# Fitting an antibody to a high-potential iron-sulfur protein

How should an antibody cover a patch where charged side chains, greasy ones and exposed backbone lie side by side? This site on a high-potential iron-sulfur protein from Leptospira poses that problem: burying its hydrophobic groups also risks stripping water from their polar neighbors.

Target: MGFITKLVAEKKTSAPLPDGLHPVSESDPTAKALGFHQDAKQTDFNLYPERKEPGSKNQFCIHCAQFTKIDENWGKCNIISSGLVSTKGWCSAWSQRT

Starting antibody Fv: VH: QVQLQESGPGLVKPSETLSLTCTVSGYSISIGRHWNWIRQPFGKGLEWMGYILLDILTNFNPSLKNRVTISRDTSKNQFSLKLSSVTAADTAVYYCARSFSSGVIAYWGQGTTVTVSS VL: DIQMTQSPSSLSASVGDRVTITCRASQDIRNRLNWYQQKPGKAPKLLIYYAKYLRSGVPSRFSGSGSGTDYTFTISSLQPEDIATYFCQQGLRYPTTFGGGTKLEIK

Backbone model:
Amino acid sequence: MGFITKLVAEKKTSAPLPDGLHPVSESDPTAKALGFHQDAKQTDFNLYPERKEPGSKNQFCIHCAQFTKIDENWGKCNIISSGLVSTKGWCSAWSQRT
Amino acid sequence: QVQLQESGPGLVKPSETLSLTCTVSGYSISIGRHWNWIRQPFGKGLEWMGYILLDILTNFNPSLKNRVTISRDTSKNQFSLKLSSVTAADTAVYYCARSFSSGVIAYWGQGTTVTVSS
Amino acid sequence: DIQMTQSPSSLSASVGDRVTITCRASQDIRNRLNWYQQKPGKAPKLLIYYAKYLRSGVPSRFSGSGSGTDYTFTISSLQPEDIATYFCQQGLRYPTTFGGGTKLEIK
């Protein structure tokens, strides 16, 4: 018997999900190509330094033209369609909702 | 250092298809960015032609009436423009560009002149 | 489409002058207004984005202001190297559209 690996479950405050739906995995190929995170604060700023610019402070999925709101925490994205995106997420394809 | 360089024929006959290529260096085109084509008739304003985002989303200026195709070749780190059925009105300098955050066009190629002449 | 009306179309000024260029959008563009400098025979160069933020490396004599439909670009003290054509551009909705340009000359 080699070694027992303990998994420490990370405590997350997650929003309730609508019935029968699941969040986009951040390992999703489209999500990875767009630098998507469910929490925009986790954006890789080495790849996406623009996300730190003052003009980008309101760039979240909830304000994105591609976003259709389901509830206060979740919606559908026309580009990353494999699951739900958080209203607080971001990706490099973000565009202003009109 | 991100650099964009346009290439293609400088002279195109009316009714034919204009075909240009943008070679990107210092940055992978596989990273999801808006890769744009913009043109400028001599002494005139700039006209956005369209962009490609990955191979998933394209968006084209309706004024070009579906004559525009934009595509990528990730193996060559290039993206390309085709404009069909050209006329003298399509004579312009053509720029490829990478846009920064929804509509902000931060990186431009040097431009290439295309003349449409019979 | 959002029409961008830029004025004046040309402008002559002396070194050291304060220069002002205006851009009016046909509808509220919520500060999605960018300014570009284009020198003869060169590609446009982004100077100001989101109405008022200077791109890194742009001299502080350049500034932008405005909101809604009315935006202003200012050079606080004109330098000889500022001879160029200046364009505004709205980034709110596609097709993104440009003003007609302002050709700036030194007199």

All structures and binding outcomes here are computed predictions, not measurements. Antibody residues carry H: or L: for the heavy or light chain, target residues have no prefix, and numbering is sequential along each chain. Each candidate is built on the incumbent, the best design so far, and compared with it.

## L:R30K and L:Y50E

L:R30 hydrogen-bonds to the R97 backbone, and L:Y50 rests against G55. Predicted affinity is essentially unchanged, so the incumbent stays. The lysine finds no lasting partner and the glutamate only grazes G55, suggesting that the original contacts are dispensable here.

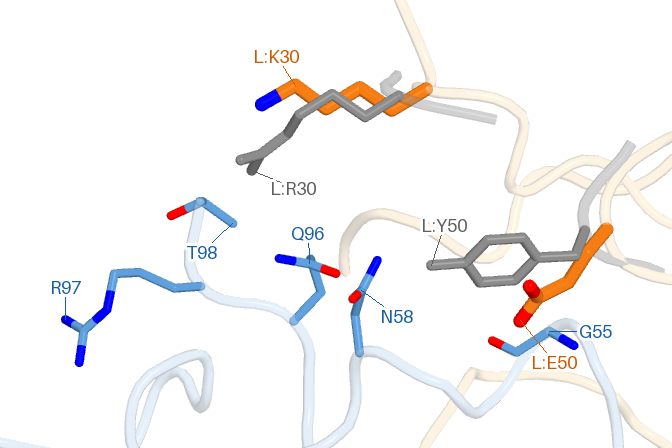
L:Y50E and L:R30K near G55 and R97, with old side chains gray, new ones orange and target residues blue. These views use one predicted model apiece and draw its polar contacts as dashes; some don't hold up in repeat predictions, and the text doesn't count them.

## H:L54E, H:F100K, L:Y50W and L:L92N

H:L54 touches A33 and L34, while H:F100 meets E50, L:Y50 meets G55 and L:L92 meets Q96. Predicted affinity decreases sharply, and the antibody cannot be placed reliably. Making hydrophobic contacts polar may contribute.

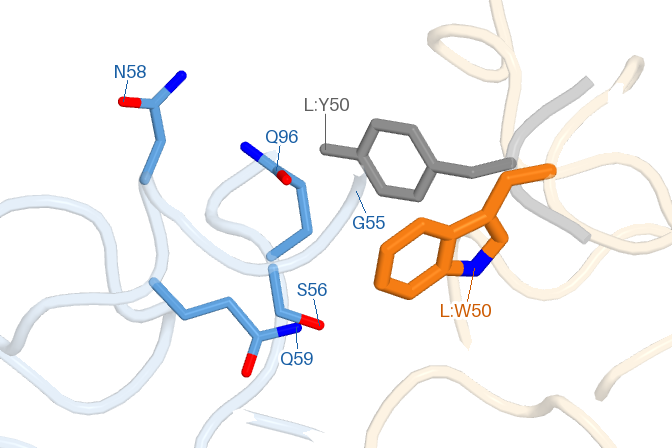
L:Y50W beside G55 and Q59.

## H:L53Y and L:R30G

H:L53 sits against L34 and A93, and L:R30 bonds to the R97 backbone. This candidate underperforms badly in silico, with no dependable binding geometry. Tyrosine may be too bulky for the leucine's place, though its effect is not isolated.

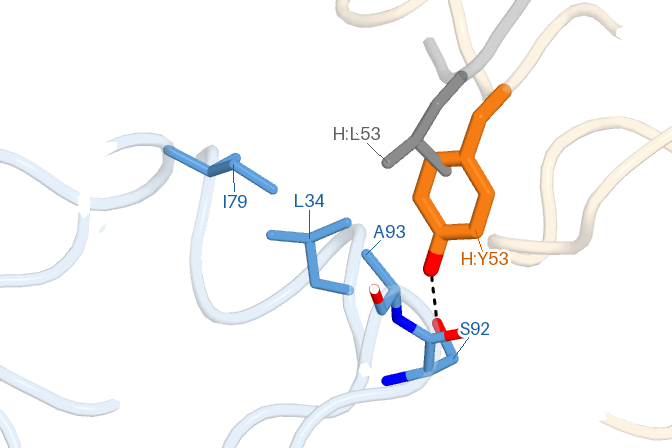
H:L53Y beside L34 and A93.

## H:G32L, H:R33K, L:R30G and L:R32Q

The H:G32 backbone bonds to A33 and S92, H:R33 engages L47, Y48 and E50, and the light-chain arginines reach R97 and Q96. Predicted affinity decreases steeply. The complex becomes uncertain, perhaps because so much hydrogen bonding is disturbed at once.

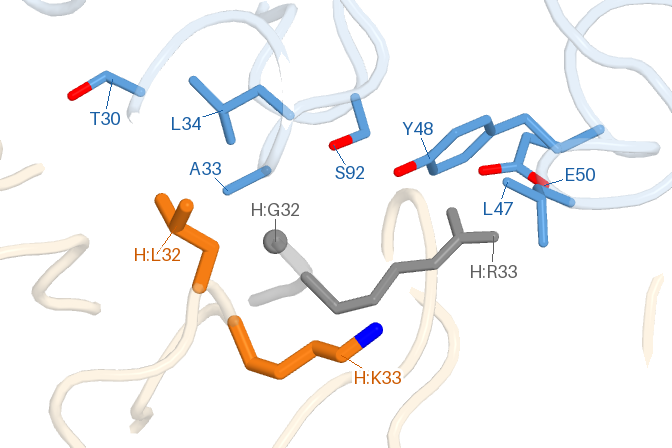
H:G32L and H:R33K near A33, Y48 and E50.

## H:G32Y, H:S101Q, L:R30K and L:Y49L

H:G32 bonds to A33 and S92, H:S101 brushes Q59, L:R30 bonds to R97 and L:Y49 to E53. The result is a large decrease in predicted affinity, without a trustworthy structure. Crowding where the glycine approached the target is one possibility.

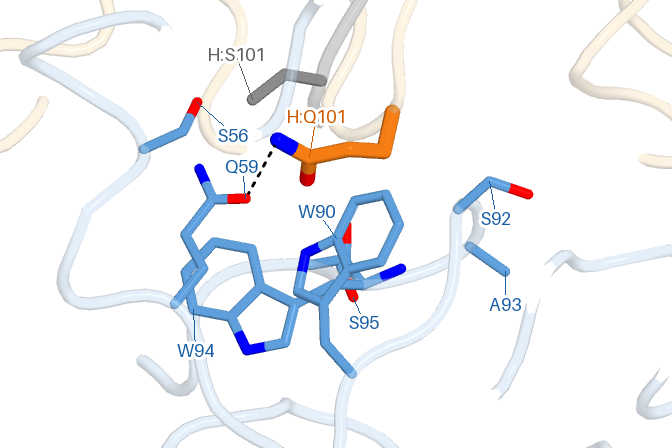
H:S101Q near Q59, W90 and W94.

## H:G32A and L:Y49R

H:G32 makes its backbone bonds to A33 and S92, while the framework residue L:Y49 leans on and bonds to E53. Predicted affinity increases, and both mutations are kept.

The antibody shifts: H:A32 meets L34, L:R49 forms a salt bridge with E53, and H:R33 loses its own with E50. The new charge pair and the added methyl could each help.

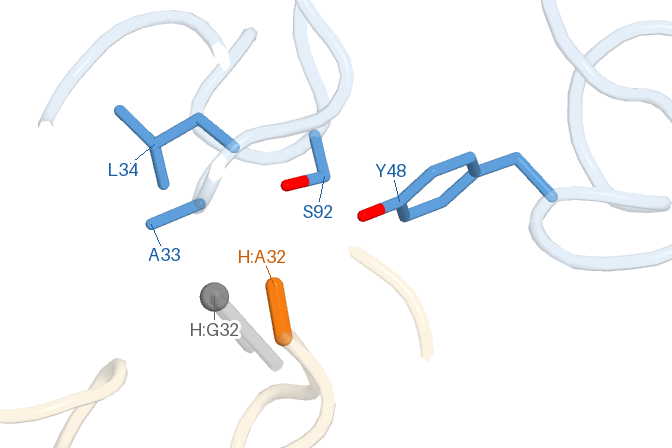
H:G32A near A33, L34 and S92.

## H:S101H and L:R30P

In the new incumbent, H:S101 bonds to E50 and the W94 backbone, and L:R30 to Q96. The pair underperforms heavily in silico. Histidine reaches Q59 and W90, but proline holds no contact. The larger ring or a constrained light-chain loop might outweigh the gains.

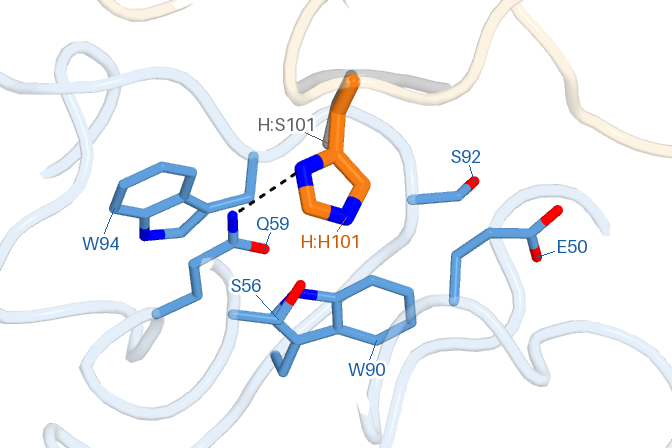
H:S101H among E50, Q59 and W90.

## H:A32G, L:R30I, L:R32N and L:R93K

H:A32 touches L34, L:R30 bonds to Q96, L:R32 bonds to the G55 backbone, and L:R93 skims the target's C-terminal tail. Predicted affinity decreases. Glycine regains its backbone bonds and lysine meets T98, but L:I30 and L:N32 disengage, which may cost more.

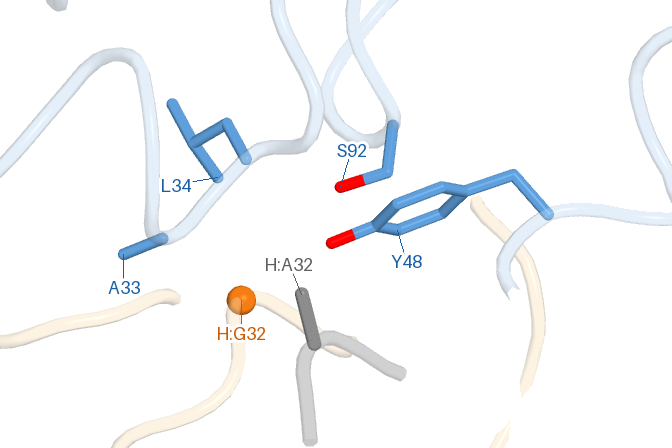
H:A32G near A33, L34 and S92.

## H:S101T

This mutation adds a methyl to the serine that bonds to E50 and the W94 backbone. It outperforms the incumbent in silico and is carried forward.

Threonine bonds to Q59 and nestles against S92 and W94. Nearby, H:F100 gains Y48 and W90, and H:R33 recovers its E50 salt bridge. The benefit belongs to this one mutation, probably because it adds packing while keeping a hydroxyl.

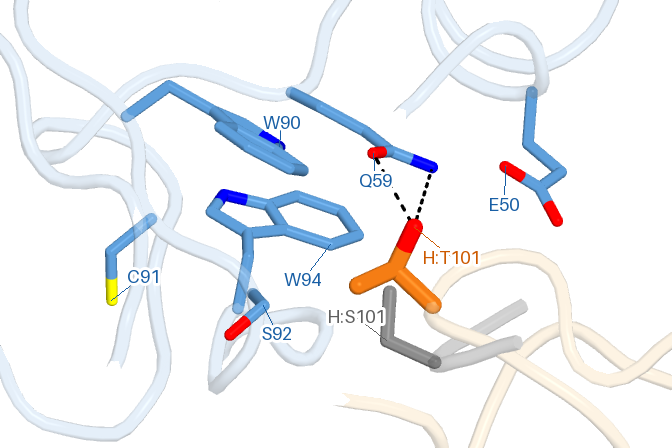
H:S101T among Q59, S92 and W94.

## H:F100E

The H:F100 ring now lies against Y48, E50, W90 and S92. With glutamate there, predicted affinity decreases. Only the E50 packing survives, and the carboxylate sits close to E50 and E53, so repulsion is a plausible cost.

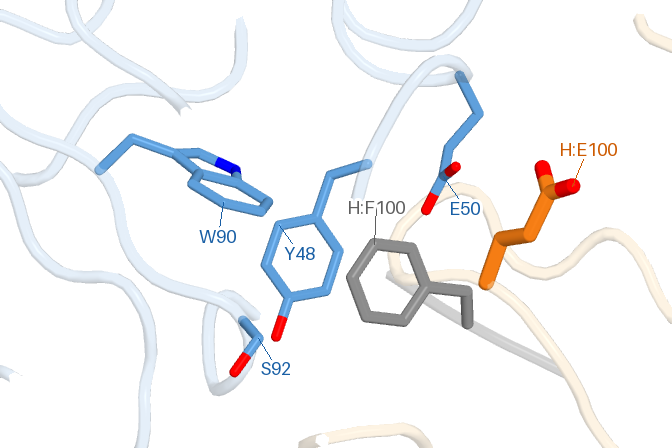
H:F100E near Y48, E50 and W90.

## H:I31W, H:R33M, L:L92N and L:R93T

H:I31 grazes L47, H:R33 bonds to the L47 backbone and pairs with E50, and L:L92 and L:R93 hold the tail. Predicted affinity decreases greatly. Tryptophan meets L47 and methionine meets Y48, apparently too little to replace the arginine's polar bonds and the lost tail contacts.

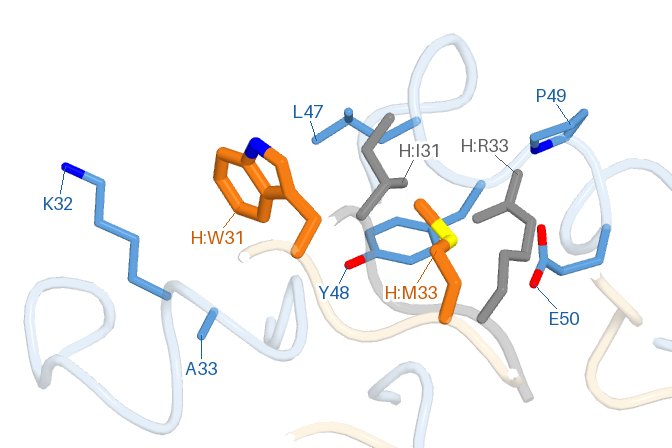
H:R33M and H:I31W near L47, Y48 and E50.

## H:H34R, H:L54N, H:F100D and H:T101S

H:H34 bonds to the S92 backbone, H:L54 touches A33, and H:F100 and H:T101 cover the area around W90 and W94. The candidate roughly ties in silico and is not kept. Packing thins, but arginine bonds to the backbone of S92, A93 and W94, possibly compensating.

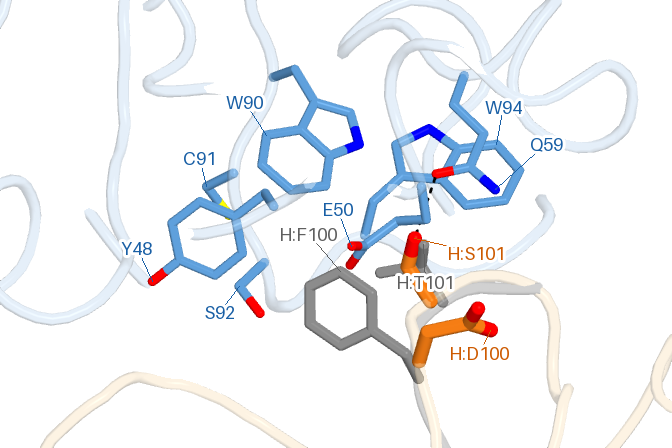
H:T101S and H:F100D near E50, Q59 and W94.

## H:L53Y, H:F100S, H:S102D and L:L92G

H:L53 contacts L34 and A93, H:F100 lies by Y48 and W90, H:S102 brushes Q59, and L:L92 meets Q96. A steep decrease in predicted affinity follows, leaving no reliable pose. H:L53Y is again a suspect, but so is the packing removed elsewhere.

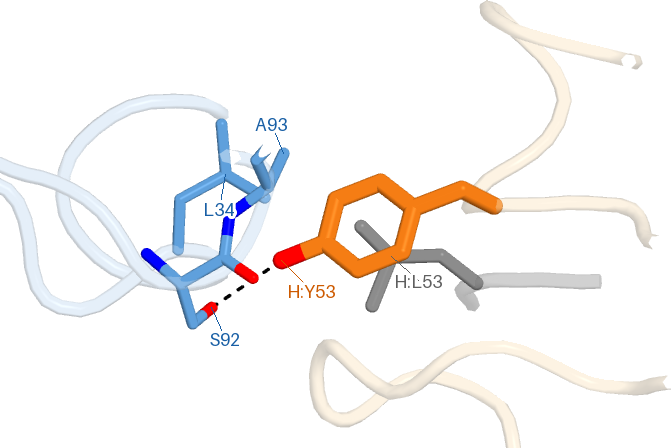
H:L53Y near L34, S92 and A93.

## H:F100E and L:R30I

These mutations replace the ring against Y48 and W90 and the arginine bonded to Q96. The combination underperforms in silico. Glutamate lies near the like-charged E50 and isoleucine has no stable partner, either of which could hurt.

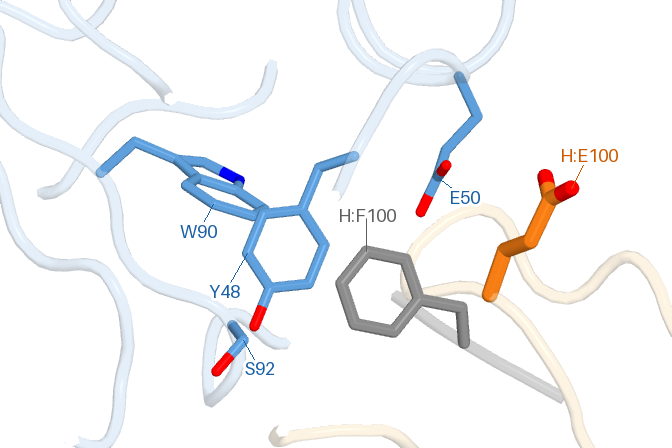
H:F100E beside E50, W90 and S92.

## H:R33S, H:L57A, H:R98K and L:R30I

H:R33 engages L47 and E50, H:L57 touches I79, H:R98 skims E50, and L:R30 bonds to Q96. Predicted affinity decreases by a wide margin. Lysine still skims E50, while the other new residues lose touch. Losing H:R33 is a likely contributor.

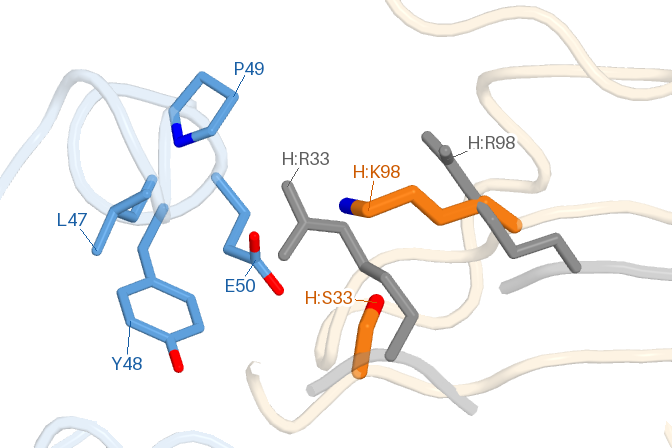
H:R33S and H:R98K near L47 and E50.

## H:F100E and L:Y53F

H:F100 covers Y48, E50, W90 and S92, and L:Y53 rests on P54. In silico, the candidate underperforms. L:F53 preserves the P54 contact, pointing to the glutamate beside E50 as the likelier cause.

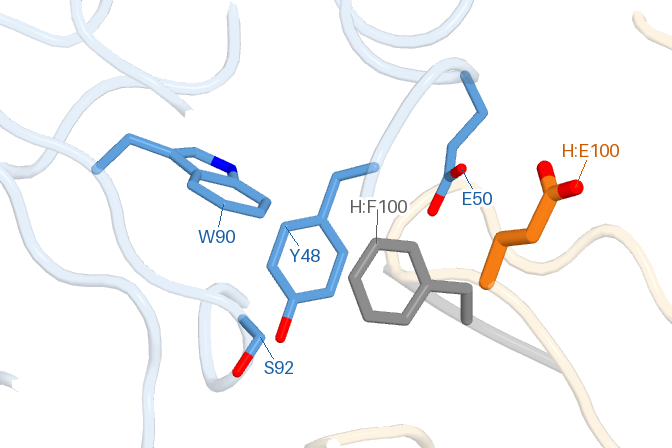
H:F100E with Y48, E50 and S92.

## H:F100D

Aspartate replaces the same ring, which spans Y48, E50, W90 and S92. Predicted affinity holds about level, and the incumbent remains. Aspartate keeps only the E50 contact, so the ring appears dispensable. Its shorter reach may spare it glutamate's close approach to negative charge.

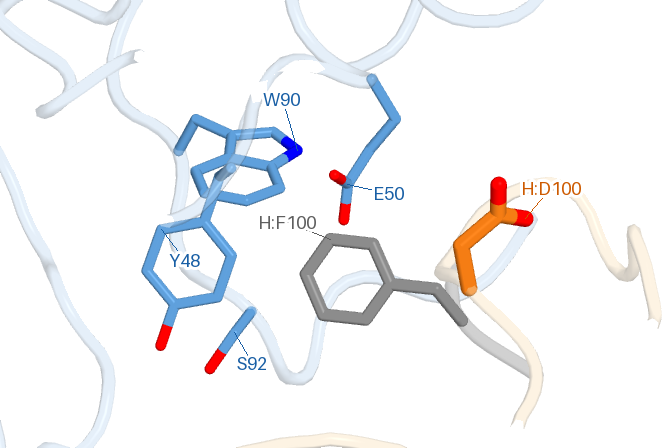
H:F100D near Y48, E50 and W90.

## H:S99G, H:F100E, L:N31D and L:R32I

H:S99 and L:N31 have no persistent target contacts. H:F100 occupies its patch beside E50, and L:R32 bonds to N58 and the G55 backbone. Predicted affinity increases, making this the incumbent.

L:I32 settles against Q96, H:G99 and L:D31 stay unengaged, and H:E100 still faces E50. Since H:F100E alone is unfavorable, its companions presumably offset it, perhaps through new packing or altered loop shape. The contacts do not settle how.

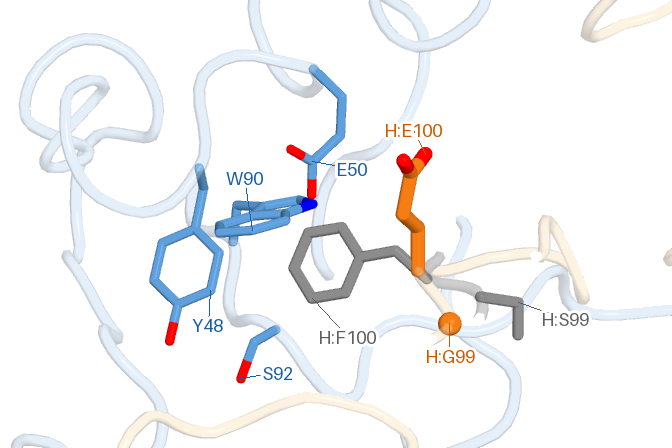
H:F100E and H:S99G near Y48, E50 and W90.

## The resulting antibody

That candidate is the overall best, with predicted affinity far above the start. It carries H:G32A, H:S99G, H:F100E, H:S101T, L:N31D, L:R32I and L:Y49R, and its interface is modelled with confidence.

Sequence: VH: QVQLQESGPGLVKPSETLSLTCTVSGYSISIARHWNWIRQPFGKGLEWMGYILLDILTNFNPSLKNRVTISRDTSKNQFSLKLSSVTAADTAVYYCARGETSGVIAYWGQGTTVTVSS VL: DIQMTQSPSSLSASVGDRVTITCRASQDIRDILNWYQQKPGKAPKLLIRYAKYLRSGVPSRFSGSGSGTDYTFTISSLQPEDIATYFCQQGLRYPTTFGGGTKLEIK

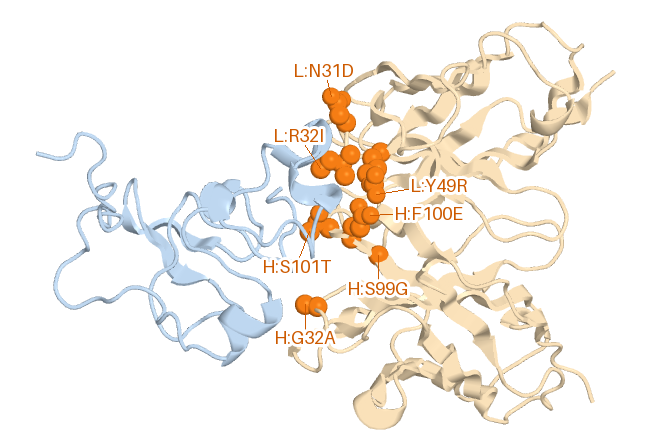
The whole complex, with the target pale blue, the antibody pale orange and mutated side chains as orange spheres.

## What this target wants

The predictions favor compact residues where the heavy chain comes close. Threonine at H:101, bonding to Q59 and touching W94, has the clearest support. Alanine at H:32 fits against L34, though its gain is shared with L:Y49R. Candidates with bulkier residues at either heavy-chain position fare much worse, always alongside other mutations.

They also favor arginines at H:33 and L:49 opposite E50 and E53, and leucines at H:53 and H:54 over A33, L34 and A93. On the light chain, L:Y53 covers P54, while L:I32, L:L92 and L:R93 hold the tail.

Position H:100 accepts phenylalanine or aspartate, whereas glutamate comes out ahead only together with H:S99G, L:N31D and L:R32I. The predictions argue against introducing that glutamate alone and, less directly, against tyrosine at H:53 or giving up H:R33 or L:L92.